Researcher: The target is an HTH iclR-type domain-containing protein from Burkholderiaceae.

Target sequence: MHTAVAQTSIRNYQRMKTTGELGRVQQEIMDVIGAFPHDYSLQEIAQASGLAINTVSGRVNELRAKGQLEQGPSRPCKVTGRTIRPVRRPSPQRSLF

Starting minibinder: MSEEERAGWQAFLFGGEGEEARKYMKKFLSMSASELAELFKDDPELLRVGLQTFEMALEEDPDNEIAQKAAAKLREVIALM

The predicted pose of the binder on its target:
Amino acid sequence: MHTAVAQTSIRNYQRMKTTGELGRVQQEIMDVIGAFPHDYSLQEIAQASGLAINTVSGRVNELRAKGQLEQGPSRPCKVTGRTIRPVRRPSPQRSLF
Amino acid sequence: MSEEERAGWQAFLFGGEGEEARKYMKKFLSMSASELAELFKDDPELLRVGLQTFEMALEEDPDNEIAQKAAAKLREVIALM
């Protein structure tokens, strides 16, 4: 979890931008990722979406702060071969209770 | 700073795309670390979130020149605060 200060800043930014282009790009990323357990590195999201990696990083930070994405186990990136921590939709095991 | 100016800085620092983010990226990279430290003296968390954004990108794309320059300057500015 990020610091309380960093989380508050991300949440405030999202509130200011929720109805515009920010929400559109966030949804585009969520559409790329799909259902648990499919996971994606930032590079893999960038490749699939055509977005710059800096943009992907920012939107993923926002989606993680909202609880819509989580990090999964480390694995090699399919684009670069570099070991990364991919993101995915939250595990449905918690919601089955 | 005004709400519009703050939103522009956030558009760049939080990894936005488009003209607004590019405008503030150019402004950020053209300003000295001392100028930026004074500008953000009451809003240091914006810089910390921005640094996180670029460092996450660098973790996966270490040769990204924009992220390298942004992260380096952000570290420099934060060190003055």

Modeller: All structures and effects on binding here are computed predictions, not measurements.

Researcher: What does E17→D + E45→D + E60→R do in the first round?

Modeller: Predicted affinity is much lower, so the starting design remains the current lead. The binder's E17, in a loop, hydrogen-bonds to target A52 and T55, and its E45, in helix 4, rests on target V5 and S9. E60, further along that helix, hydrogen-bonds to target S41 and the backbone of L42 and Q43. The variant has no reliable placement. Arginine may be a poor substitute for a hydrogen-bond acceptor, but the two shortened acids could also contribute.

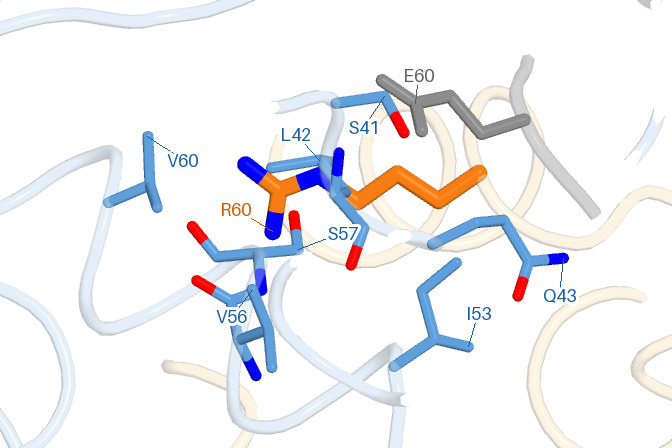
E60→R is overlaid on the earlier pose near target S41, L42 and Q43, with the old side chain gray, the new one orange and target residues blue. In every panel, a dashed line is a polar contact in that particular model; the text follows the consensus of the predictions, so the two can differ.

Researcher: And A7→S + M56→I + E60→K?

Modeller: This also gives far lower predicted affinity and is dropped. In the lead, A7 in helix 1 only grazes target K17, while M56 in helix 4 lies against target L42 and N61. The new contacts are too uncertain to describe. Reversing the charge of E60 is again a suspect, though nothing separates it from the other mutations.

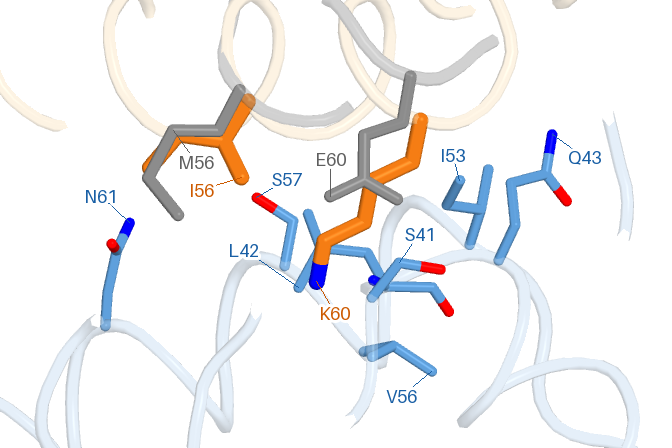
E60→K and M56→I are overlaid on the earlier pose beside target S41, L42, Q43 and N61.

Researcher: What about F54→Y alone?

Modeller: Predicted affinity is higher, and this becomes the current lead. Both rings, in binder helix 4, sit against target N54. Tyrosine keeps the aromatic surface and adds a hydroxyl, which may suit that polar neighbourhood, although it makes no new hydrogen bond to the target.

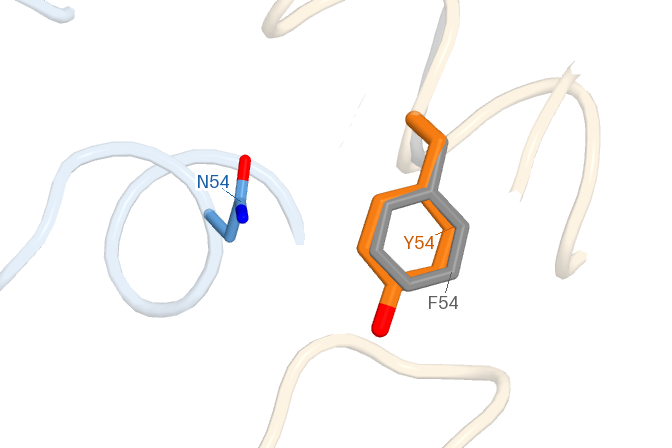
Binder F54→Y is shown next to target N54.

Researcher: How does A57→D fare?

Modeller: It lowers predicted affinity sharply, so alanine stays. The methyl group of A57, in helix 4, fits against target N54, whereas the aspartate variant cannot be placed with confidence. A larger, charged group probably lacks room there, or pays too much for shedding its water.

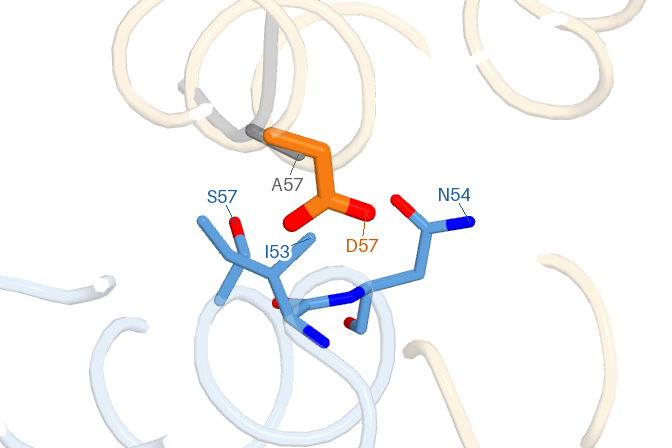
A57→D is overlaid on the earlier pose by target I53, N54 and S57.

Researcher: What happens with Q52→E?

Modeller: Predicted affinity is about the same, and the lead keeps glutamine. Q52, in helix 4, both touches target N61 and hydrogen-bonds to it. Glutamate, similar in shape, keeps the contact without the bond, which suggests that this bond adds little.

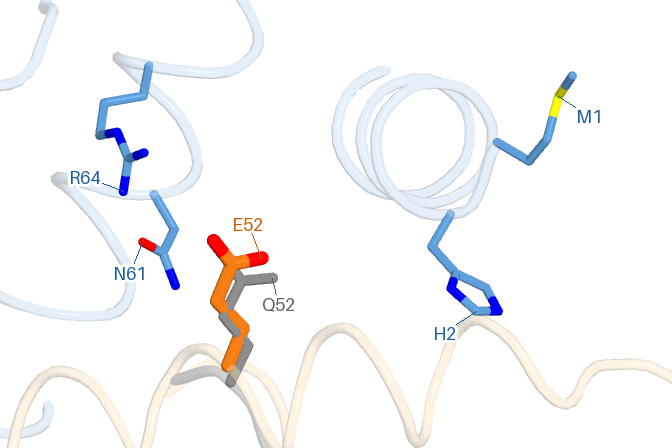
Q52→E is shown with target H2, N61 and R64.

Researcher: And E20→Y?

Modeller: There is no real change in predicted affinity, so it is not adopted. E20, in helix 2, only brushes target K17, and tyrosine finds no lasting contact. The position seems too peripheral for a ring to add useful packing.

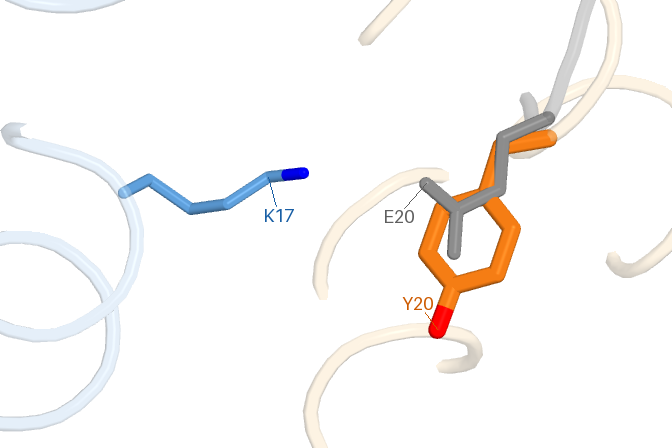
E20→Y is shown with target K17.

Researcher: The next round is F14→I + E60→K. What follows?

Modeller: Much lower predicted affinity, and neither mutation is kept. F14, in helix 1, leans on target Y13 and bonds through its backbone to target R59. E60 nestles against target S41, L42 and I84, with hydrogen bonds to L42 and Q43. No dependable arrangement emerges for the variant. Lysine's side chain cannot accept hydrogen bonds as a carboxylate does, but the beta-branched isoleucine might also disturb helix 1.

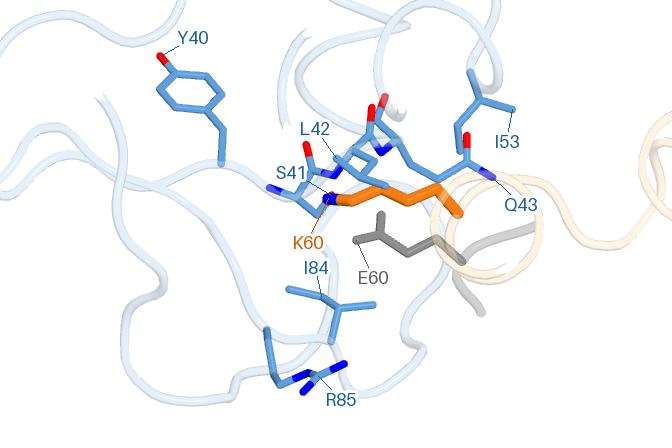
E60→K is overlaid on the earlier pose among target S41, L42, Q43 and I84.

Researcher: What does A57→F do?

Modeller: Predicted affinity falls steeply, and the lead is unchanged. Replacing the methyl group that meets target N54 with a ring leaves the binder's placement uncertain. Since an acid and a hydrophobic ring fare alike, limited space is the simplest explanation for both.

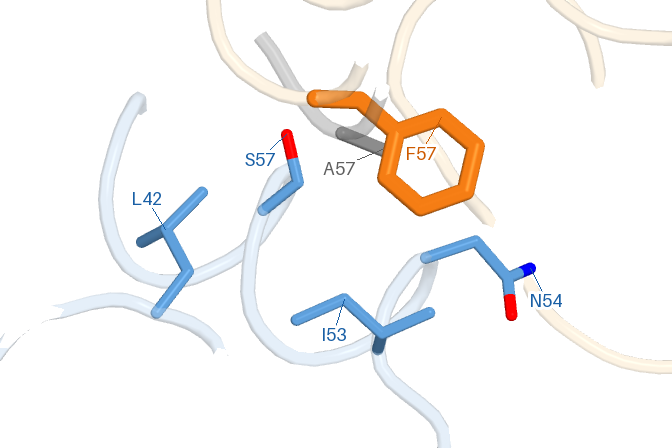
A57→F is shown with target L42, I53, N54 and S57.

Researcher: How about Q52→G + I66→N?

Modeller: The pair has far lower predicted affinity and is set aside. Glycine removes the side chain that meets target N61, while I66, in helix 5, hardly reaches target N54. The variant's contacts cannot be trusted. Glycine may loosen helix 4, and asparagine may weaken the binder's own hydrophobic packing, but either could be responsible.

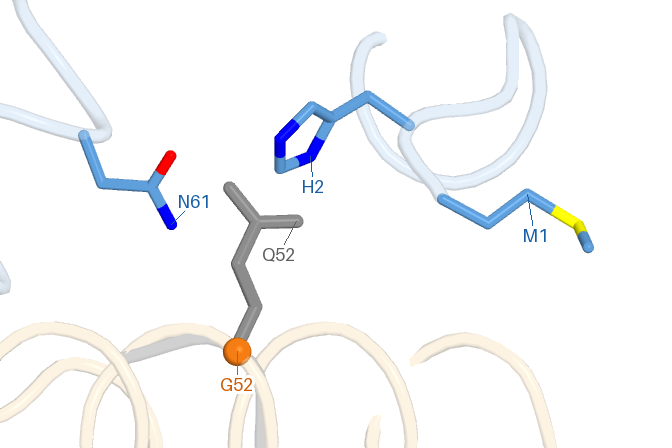
Q52→G is overlaid on the earlier pose near target M1, H2 and N61.

Researcher: And P62→W?

Modeller: Predicted affinity holds about level, so proline stays. Either residue in this binder loop lies against target R82, and the variant loses the contact between binder A57 and target N54. Tryptophan can pair well with arginine, but its extra surface brings no apparent net benefit here.

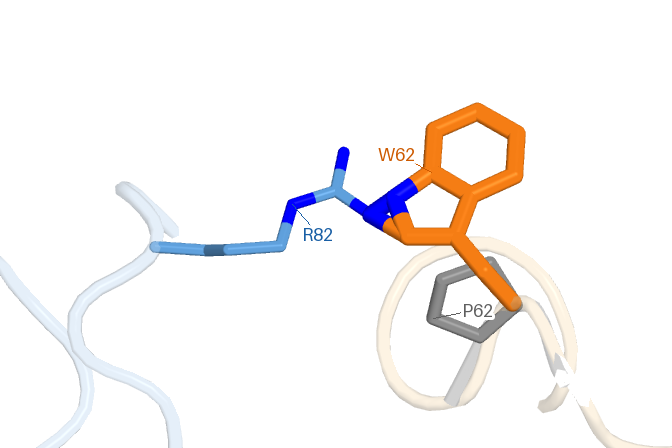
P62→W is shown beside target R82.

Researcher: What comes of F14→L + Q52→S?

Modeller: Predicted affinity is essentially unchanged, and the current lead stands. Leucine keeps the backbone hydrogen bond to target R59 but gives up the contact with target Y13. Serine still bonds to target N61, without glutamine's packing. The binder shifts, and its V49 and A57 come away from target A6 and N54, respectively. The two mutations could each be neutral, or they could cancel.

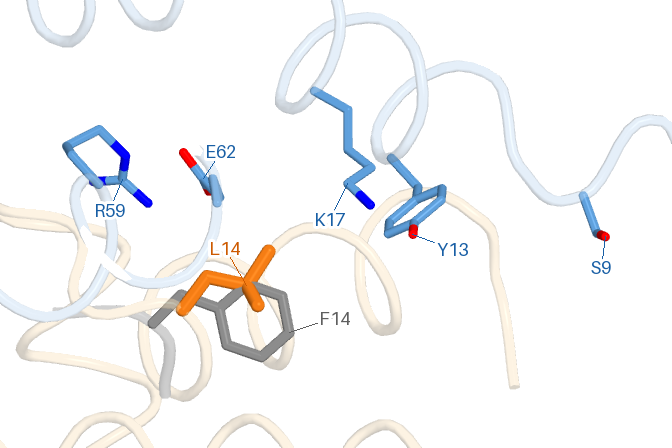
F14→L is shown with target Y13, K17 and R59.

Researcher: What about E45→F + E59→W + D61→M?

Modeller: Predicted affinity is much lower, and all three are discarded. In the lead, E45 touches target V5 and hydrogen-bonds to target S9, E59 in helix 4 skims target R82, and the loop residue D61 rests on target I53. The variant has no convincing docked position. Trading three acids for hydrophobic groups may remove useful polar interactions, though no single mutation can be blamed.

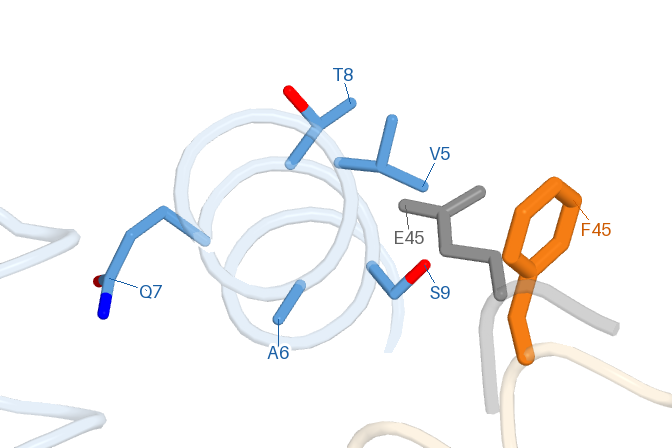
E45→F is shown near target V5, A6 and S9.

Researcher: And F14→L by itself?

Modeller: That gives higher predicted affinity, and L14 joins Y54 in the current lead. The backbone bond to target R59 survives, but the contact with target Y13 goes, as do binder V49's contact with target A6 and binder Q52's hydrogen bond to target N61. Those losses do not explain the gain. The ring is evidently dispensable, and Q52→S may have offset leucine's benefit earlier.

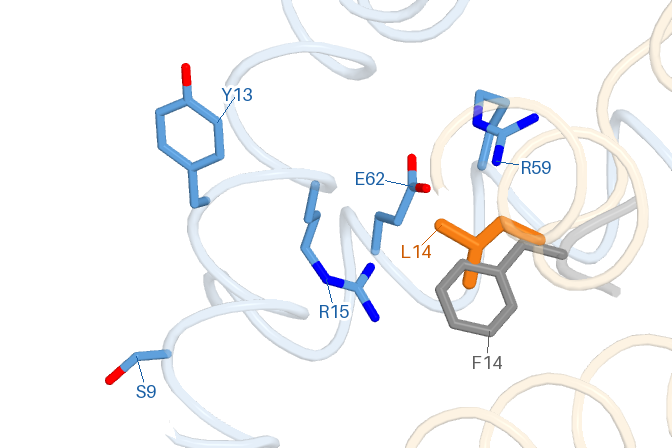
F14→L is shown with target S9, Y13 and R59.

Researcher: How does T53→S turn out?

Modeller: Predicted affinity drops a long way, so threonine is retained. T53, in helix 4, presses against target S57, bonds to it through the backbone and also hydrogen-bonds to target N61. Serine preserves both bonds but loses the packing, and target N54 loses its contact with binder A57 and its hydrogen bond with binder N64. The side chains differ by just a methyl group, which probably helps seat this stretch of the binder.

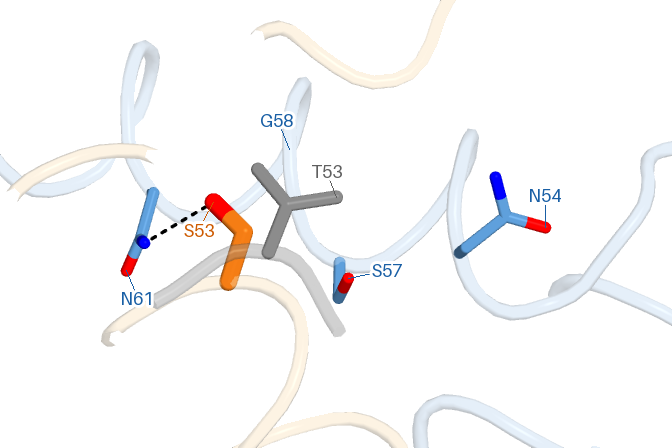
T53→S is shown with target N54, S57, G58 and N61.

Researcher: What does G18→D + R22→K give?

Modeller: Higher predicted affinity, and both are carried forward. Neither position 18, in a loop, nor position 22, in helix 2, has a persistent target contact before or after. The binder shifts, and its E17 loses its hold on target A52 and T55. Replacing glycine might restrict the loop's shape, but the contacts offer no clear explanation.

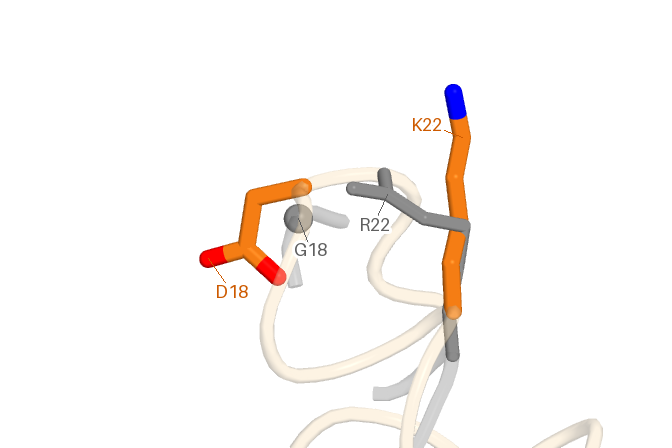
G18→D and R22→K are shown, with no target residue near enough to draw.

Researcher: And W9→F + M25→Q + V77→I?

Modeller: Predicted affinity rises, making this the current lead. The positions lie in helices 1, 2 and 5, and none steadily touches the target in either version. The pose moves, however: binder E3 gains a salt bridge to target R11, and binder Q52 regains its hydrogen bond to target N61. The benefit may come indirectly from repacking within the binder, and it can only be credited to the set.

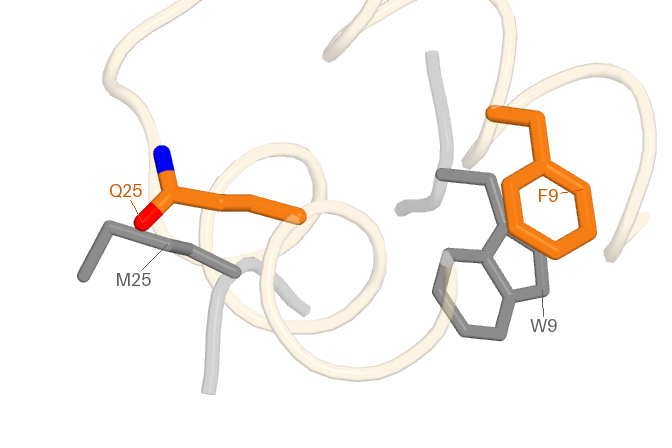
W9→F and M25→Q are shown, with no target residue within drawing range.

Researcher: What is the effect of M56→G?

Modeller: Predicted affinity hardly moves, and methionine stays. M56 lies against target N61, whereas glycine only just reaches target L42 and S57. Binder E3 loses its salt bridge and binder T53 its packing on target S57. Meanwhile, binder A57 settles against target N54, and binder Q52 switches to its backbone to bond with target N61. These adjustments may compensate for the missing side chain.

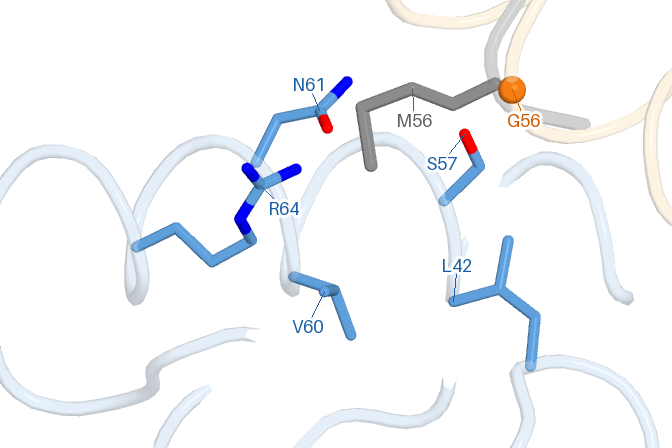
M56→G is shown with target L42, S57 and N61.

Researcher: How about E3→M + E59→R + E60→D?

Modeller: Predicted affinity is far lower, so the lead stands. Methionine cannot reproduce the salt bridge from E3, in helix 1, to target R11. Arginine at 59 would put a positive charge near target R82, and aspartate at 60 keeps the charge but may fall short of target S41, L42 and Q43. All are plausible causes, but the mutations come together and the variant's placement is unreliable.

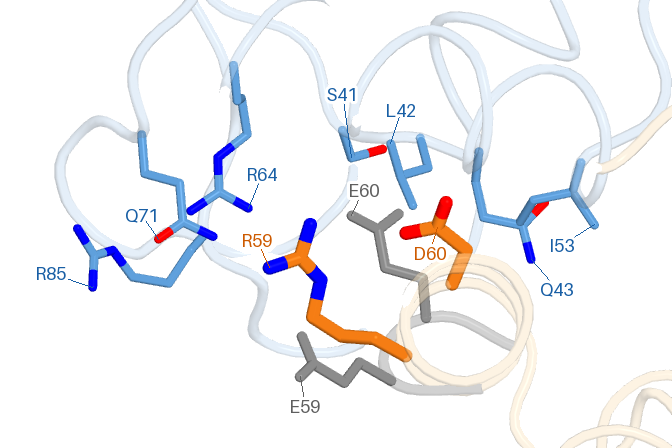
E60→D and E59→R are overlaid on the earlier pose near target S41, L42, Q43 and R64.

Researcher: And T53→G + M56→G?

Modeller: The result is much lower predicted affinity, and the pair is rejected. Position 53 keeps its backbone bond to target S57 but no longer packs against target S57 and G58, and position 56 leaves target N61. The binder shifts, bringing its L14 onto target M16 and its E45 onto target Y13, while the salt bridge to target R11 breaks. Because M56→G alone is tolerated, losing threonine is the likelier cause, consistent with T53→S, although two glycines could also destabilize the helix.

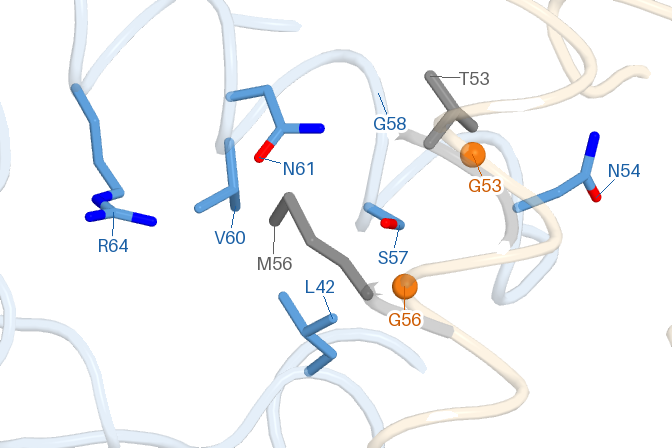
T53→G and M56→G are shown with target L42, S57, G58 and N61.

Researcher: Which design is best overall?

Modeller: The one carrying W9→F + F14→L + G18→D + R22→K + M25→Q + F54→Y + V77→I. Its predicted affinity is much higher than the starting design's, and its interface is modelled with confidence.

Final sequence: MSEEERAGFQAFLLGGEDEEAKKYQKKFLSMSASELAELFKDDPELLRVGLQTYEMALEEDPDNEIAQKAAAKLREIIALM

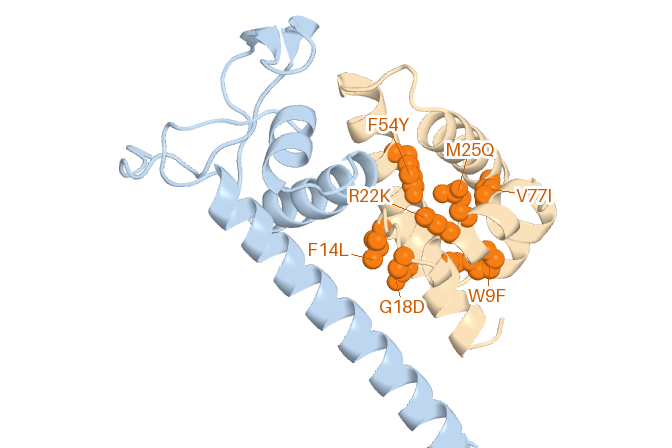
The whole final complex is shown with the target pale blue, the binder pale orange and the side chains that differ from the start as orange spheres.

Researcher: So what does this target want from a binder?

Modeller: The predictions favor a helix fitted closely against target N54, S57, G58 and N61. On that binder helix they prefer threonine at 53 for its packing, tyrosine over phenylalanine at 54, and a small alanine at 57. They also favor keeping glutamate at 60 to hydrogen-bond with target S41 and the backbone of L42 and Q43, although that position is never changed alone. Binder Q52 and M56 both meet target N61 but are more forgiving.

Away from that helix, binder L14 and G15 make backbone hydrogen bonds to target R59 and T55, respectively, with leucine preferred to phenylalanine at 14. Binder E3 pairs with target R11, though that bridge can be lost without a net predicted cost. Positions that do not touch the target can help too, perhaps by adjusting the pose.

The predictions argue against trimming T53 or enlarging A57, and against combinations that reverse or shorten E60, replace several interface acids with hydrophobic residues, or pair glycine at 52 with asparagine at 66.